A minibinder against a DUF211 domain-containing protein

The starting design is an 84-residue minibinder that sits against a DUF211 domain-containing protein from Thermoproteaceae. Its first strand pairs with a target strand, and its second helix lies alongside. All structures and binding outcomes here come from prediction rather than experiment.

Target sequence: MVGLRRVVLDVDVPSSISTVELADKLGRVSGVKAVNITVTDTDVEVLGLVIVIEGDNIDYNGVKGVIEDLGGAIRSVDQVIVGEYILEINPQLLKEK

Starting design: SEFEEELAEEVERLLEKLEVEVDPDDKEERDEFYEGLIDGPEKIYKAFKEQGLPVTITLRMKFDEKKNKMTIRAYIQIFERKKQ

This is the structural model for those sequences.
Amino acid sequence: MVGLRRVVLDVDVPSSISTVELADKLGRVSGVKAVNITVTDTDVEVLGLVIVIEGDNIDYNGVKGVIEDLGGAIRSVDQVIVGEYILEINPQLLKEK
Amino acid sequence: SEFEEELAEEVERLLEKLEVEVDPDDKEERDEFYEGLIDGPEKIYKAFKEQGLPVTITLRMKFDEKKNKMTIRAYIQIFERKKQ
Repeated sequence: MVGLRRVVLDVDVPSSISTVELADKLGRVSGVKAVNITVTDTDVEVLGLVIVIEGDNIDYNGVKGVIEDLGGAIRSVDQVIVGEYILEINPQLLKEK
Repeated sequence: SEFEEELAEEVERLLEKLEVEVDPDDKEERDEFYEGLIDGPEKIYKAFKEQGLPVTITLRMKFDEKKNKMTIRAYIQIFERKKQ
């Protein structure tokens, strides 16, 4: 369908889940070639994650499904890249409040 | 390629800055909103591609919890291919 190349997600999961298992399952979603999970917040019951997913024609609904099947929730989508190539944006264009 | 770098540099720019009200407690509204954020760039990509202009569209989003508003910045990079 479309060239979804990267999505950056802010995700909450139960603190009991394995981030290695989450990364493995996300990597199996159609179009996904790389998964990076960074823990940004810890709580007794909830683990806050930033998940960077890169690939070619990523199945976003598949990504969402994996996260929800493990008891997680997508809190926000922080970045979406669609197109021919992934290019870094000029940092000066990103310096906004 | 040096050629591609020069073209990408010339066409990078901020297309649009939007503020949108998003209720963080309404999962259904939130999910629909984020699906739209993926669908929009897909439509723009297809339109440019049909005109022979390969592009990359980047959205960056920041959520302001105090205002329940999301700021969306949309950037486009346009690549000119050599015509044969």

Binder residues V55, I57, L59 and M61 form backbone hydrogen bonds with target E84, V82, V80 and D78. On the binder's helix, Y34, I38, P41 and Y45 cover a valine-rich surface, flanked by salt bridges. Each candidate carries mutations in the binder and is compared with the current lead, the best design so far, which is replaced only when predicted binding improves.

The first candidate combines L to I at position 37, L to F at position 59 and Q to R at position 77. L37 grazes target V80, L59 pairs with and rests on it, and Q77 meets target L87. Predicted binding is reduced. No reliable pose emerges, so the loss cannot be traced to one mutation.

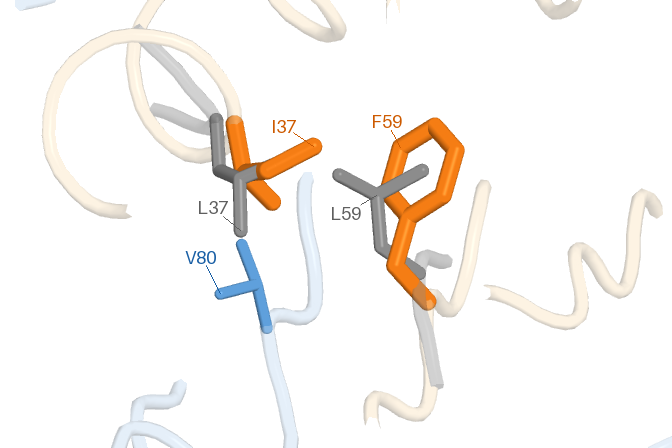
L to F at position 59 and L to I at position 37 near target V80, with old side chains gray, new ones orange and target residues blue. In every panel, a dashed line is a polar contact in that particular model; a bond that most other predictions lack is treated as absent in the text.

P to A at position 41 alters a helix residue lying against target V82. The candidate is predicted to bind more tightly and becomes the current lead. Alanine keeps the same contact, so the benefit may lie in the helix itself, which regains a backbone hydrogen-bond donor that proline lacks.

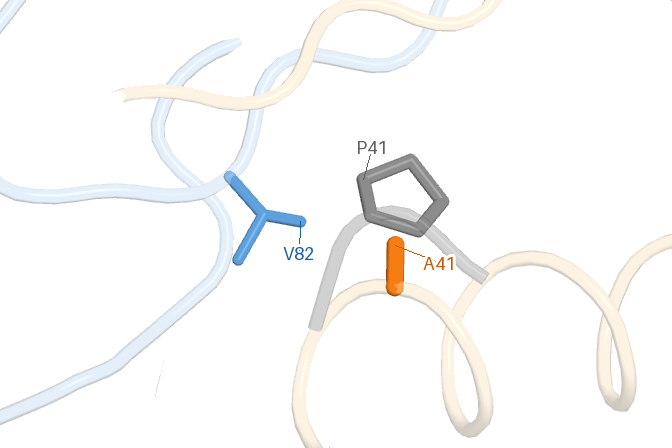
P to A at position 41, beside target V82.

M to P at position 61 replaces a residue that touches target V77 and pairs with the backbone of target D78. Predicted binding is improved, and the mutation is carried forward. Proline gives up the hydrogen bond but nestles against both residues, while binder L37 takes over from L59 in packing against target V80. The compact, rigid ring may suit this end of the strand pairing.

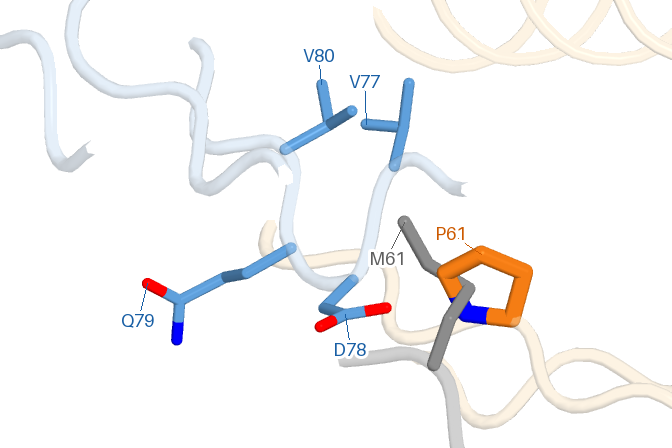
M to P at position 61, with target V77 through V80.

R to Q at position 30 changes a side chain that brushes target I74 and R75. The mutation is predicted to weaken binding. Glutamine retains only a faint contact with target R75, suggesting that arginine's reach or charge is useful.

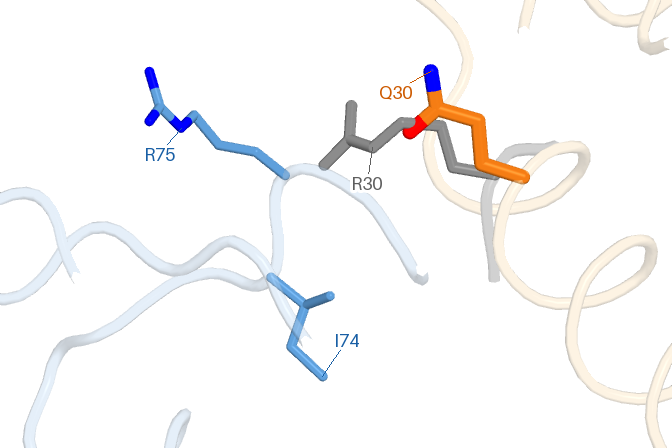
R to Q at position 30, near target I74 and R75.

Three strand mutations come together: T to N at position 56, I to V at position 57 and L to W at position 59. The old residues hydrogen-bond to the target backbone at Y85, V82 and V80, respectively. This candidate is predicted to bind much more weakly. The pairing at 57 and 59 survives, but N56 trades its bond for contact with target I81. That loss or tryptophan's bulk could be responsible.

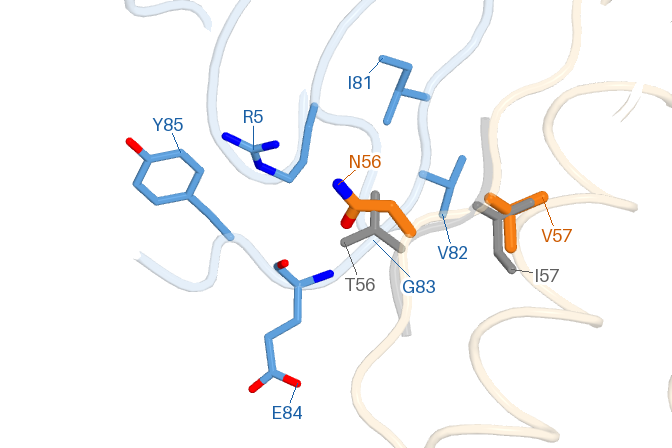
T to N at position 56 and I to V at position 57, with target I81 through Y85.

The next candidate has K to G at position 27, R to A at position 30 and Q to L at position 77. K27 forms a salt bridge with target E68, R30 skims target I74 and R75, and Q77 now only grazes target L87. The combination is predicted to be deleterious. L77 settles against target L87, but positions 27 and 30 disengage. Losing the arginine may again matter, and glycine may loosen the helix.

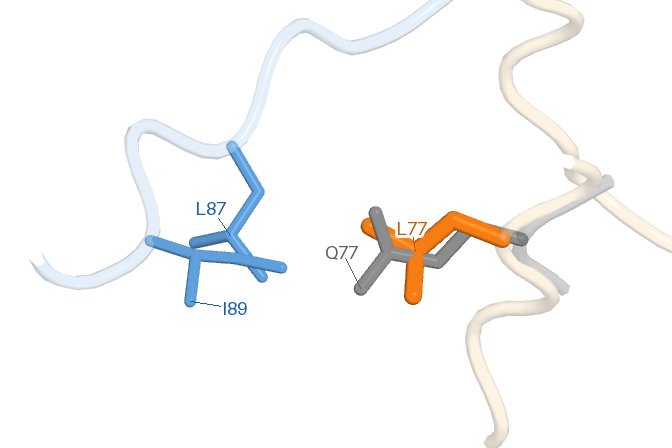
Q to L at position 77, near target L87 and I89.

K to Q at position 27, P to Y at position 61 and Q to S at position 77 affect the bridge to target E68, the packing against target V77 and D78, and the light touch on target L87. Predicted binding is greatly reduced. The binder cannot be placed with confidence. Crowding by tyrosine is plausible, though this candidate does not isolate it.

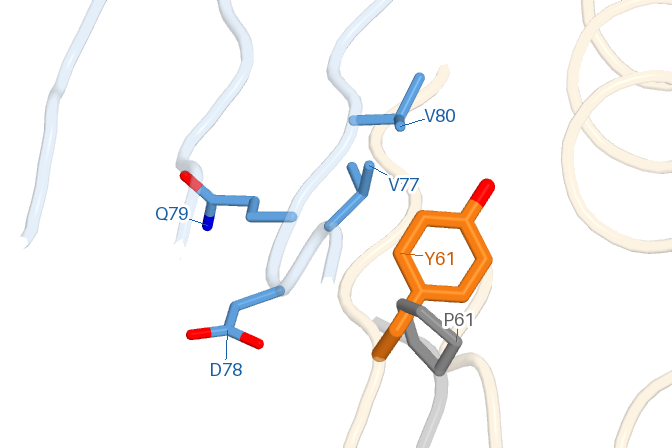
P to Y at position 61, overlaid on the earlier pose beside target V77 through V80.

E to D at position 42 shortens a side chain resting on target V82. The mutation is predicted to be neutral. Aspartate makes only glancing contacts with target M1, G3 and V82, so glutamate's packing probably contributes little.

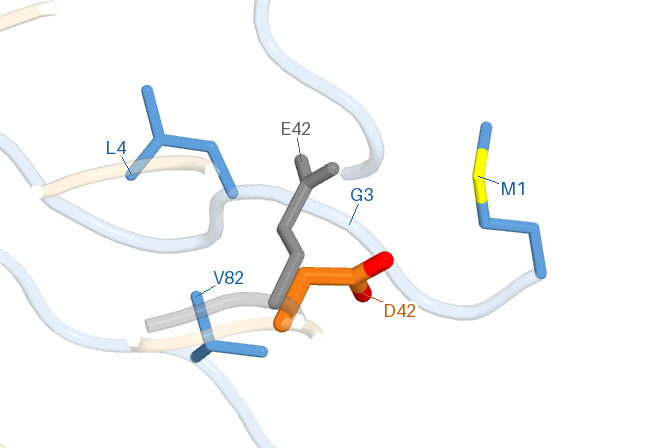
E to D at position 42, with target M1, G3, L4 and V82.

With Q to H at position 77, a residue at the fringe of target L87 acquires a ring. Predicted binding is unchanged. Histidine's contact is just as slight, and new contacts elsewhere, with target I74 and V2, bring no evident advantage.

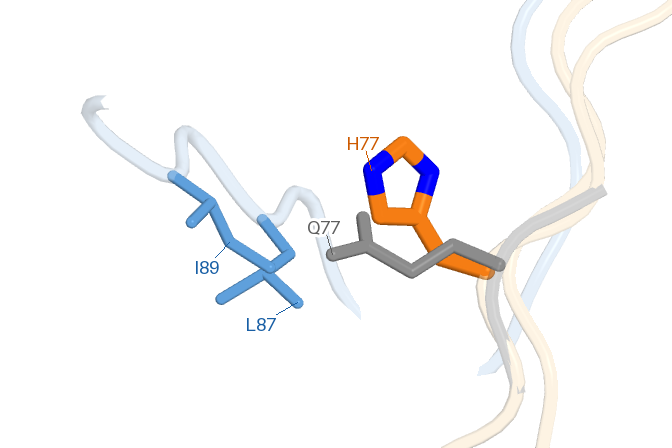
Q to H at position 77, near target L87 and I89.

E to A at position 80 alters a loop residue with no lasting target contact. The candidate is predicted to bind more weakly. Alanine makes none either. Elsewhere, the binder gains polar contacts with target I74 and R75 and loses some packing on target V80 and V82, but the contacts do not clearly explain the result.

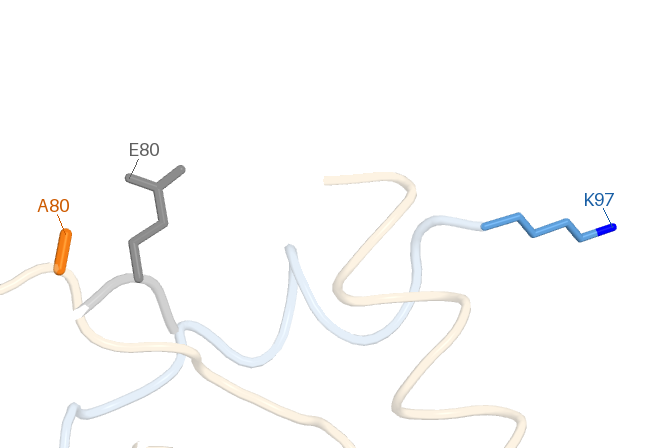
E to A at position 80, with target K97.

I to V at position 57 now appears alone, at a residue paired with target V82. Predicted binding is essentially unchanged. The backbone bond persists, as suits two residues that both favor strands. The earlier triple mutation therefore probably suffers from its changes at 56, 59 or both.

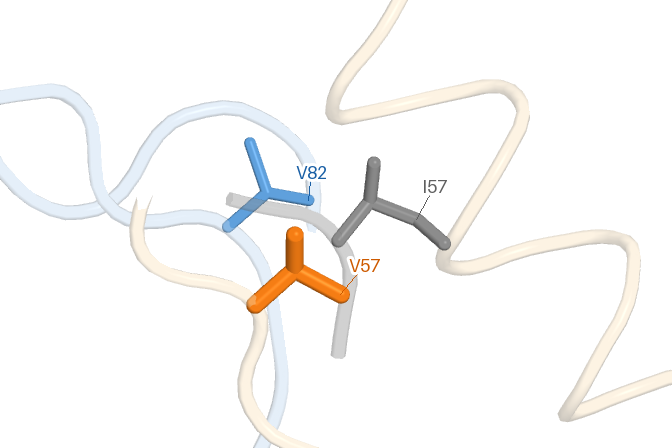
I to V at position 57, opposite target V82.

Another candidate joins L to E at position 59, R to Y at position 60 and F to M at position 79. L59 pairs with target V80, R60 leans on target Q79, and F79 covers target Y85 and L87. Together they are predicted to be neutral. E59 and M79 preserve those contacts, while Y60 hydrogen-bonds to target Q79 and reaches target L94. Backbone pairing apparently tolerates a quite different side chain, although gains and losses could cancel.

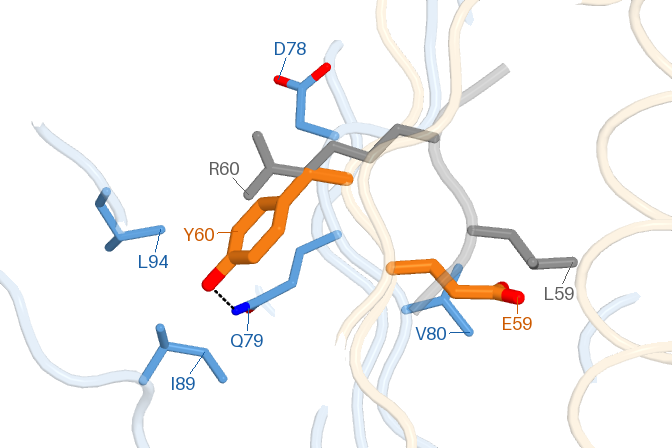
R to Y at position 60 and L to E at position 59, with target Q79, V80 and L94.

R to N at position 30 revisits the arginine bordering target I74 and R75. Predicted binding is reduced, even though asparagine hydrogen-bonds to the backbone of target R75. As with glutamine, a shorter, uncharged side chain seems a poor substitute.

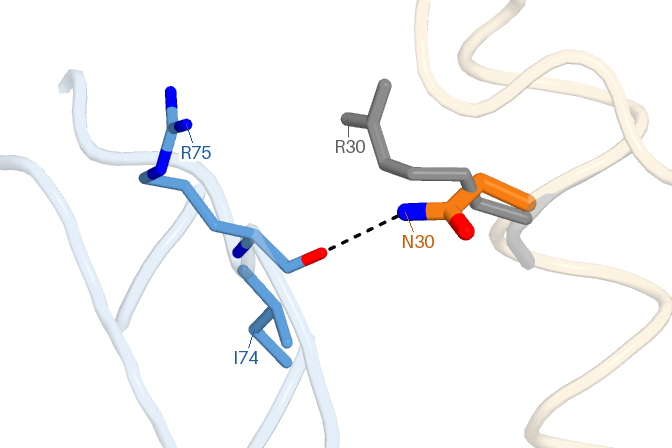
R to N at position 30, near target I74 and R75.

P to H at position 61 exchanges the ring seated against target V77 and D78. It is predicted to weaken binding sharply. Histidine hydrogen-bonds to the backbone of target V77 but loses proline's packing. Alongside the methionine and tyrosine results, this suggests that compact shape or backbone restraint matters more here than a hydrogen bond.

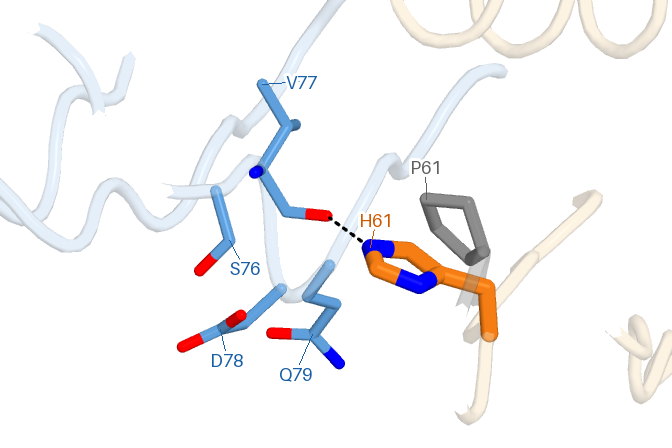
P to H at position 61, with target S76 through Q79.

Y to R at position 34, A to K at position 41 and I to M at position 57 arrive together. Y34 lies across target S76 and V77, while A41 touches target V82 and I57 pairs with it. The set is predicted to be strongly deleterious. No dependable pose is found. Long, charged side chains probably suit the target's valines poorly, but their separate effects are unknown.

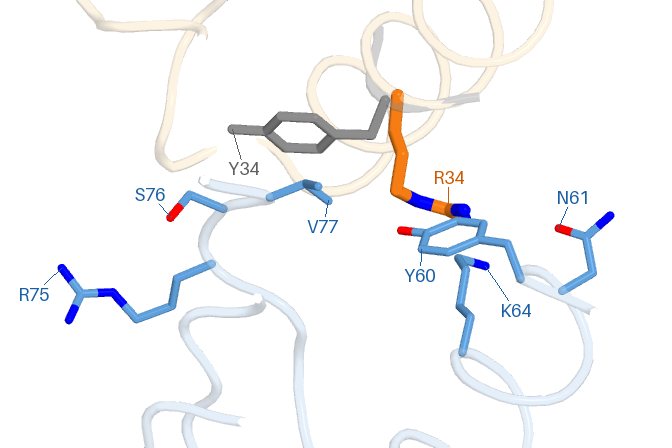
Y to R at position 34, overlaid on the earlier pose near target Y60, K64, S76 and V77.

A further candidate carries E to D at position 35, P to L at position 54 and F to D at position 79. E35 lightly touches target Y60 and N61, P54 grazes target E84, and F79 rests on target Y85 and L87. It is predicted to bind more tightly and becomes the current lead. D35 takes over the salt bridge to target K64 from binder D31, L54 remains marginal, and D79 leaves the interface. Binder K27 no longer sits near the like charge of target K64, and binder R30 hydrogen-bonds to the backbone of target I74 and R75. Better charge arrangement may explain the gain, though no single mutation can be credited.

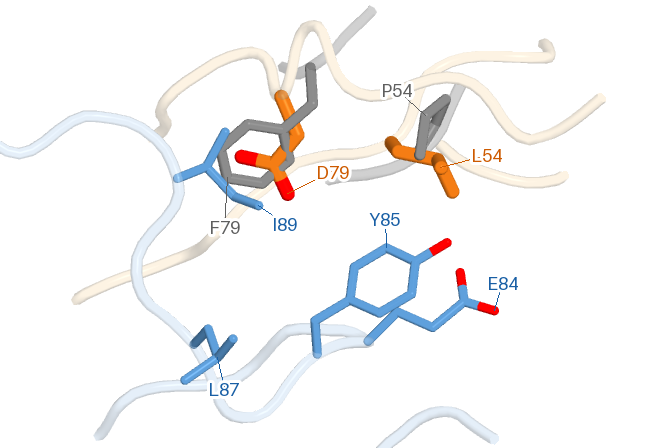
F to D at position 79 and P to L at position 54, with target E84, Y85, L87 and I89.

K to Q at position 27 replaces the lysine bridging to target E68. Predicted binding is unchanged, and the current lead keeps its lysine. Glutamine only brushes target E68 and A73, so the bridge appears dispensable in this setting.

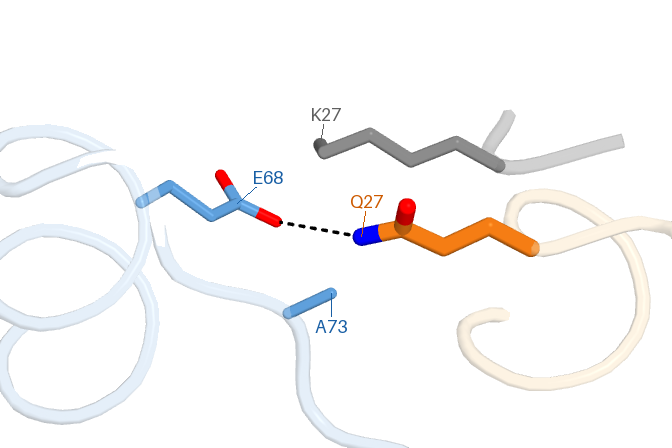
K to Q at position 27, near target E68 and A73.

The best design overall carries E to D at position 35, P to A at position 41, P to L at position 54, M to P at position 61 and F to D at position 79. Its interface is modelled with confidence, and it is predicted to bind far more tightly than the starting design.

Final design: SEFEEELAEEVERLLEKLEVEVDPDDKEERDEFYDGLIDGAEKIYKAFKEQGLLVTITLRPKFDEKKNKMTIRAYIQIDERKKQ

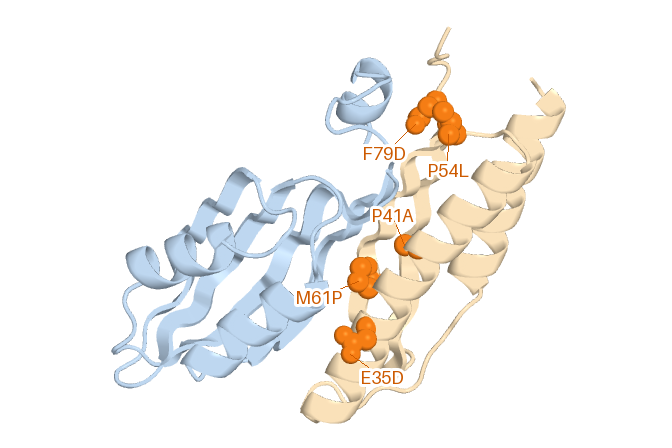
The final complex, with the target pale blue, the binder pale orange and side chains that differ from the start as orange spheres.

The predictions favor a binder that pairs its backbone with target V80 and V82, here through positions 59 and 57, and covers the neighboring surface with a helix. Binder Y34, I38 and Y45 supply aromatic and aliphatic packing, although none is varied alone. The clearest preferences in the binder are alanine over proline at 41, proline at 61, arginine at 30 and, for unclear reasons, glutamate over alanine at 80. Binder D35 and K49 complement target K64 and E84, while binder positions 27, 42, 57 and 77 tolerate modest substitutions.

The predictions disfavor larger side chains at binder position 61 and shorter, neutral ones at 30. Less certainly, they argue against aromatic residues at 59 and positive charges at 34 and 41, where the binder meets the target's valines.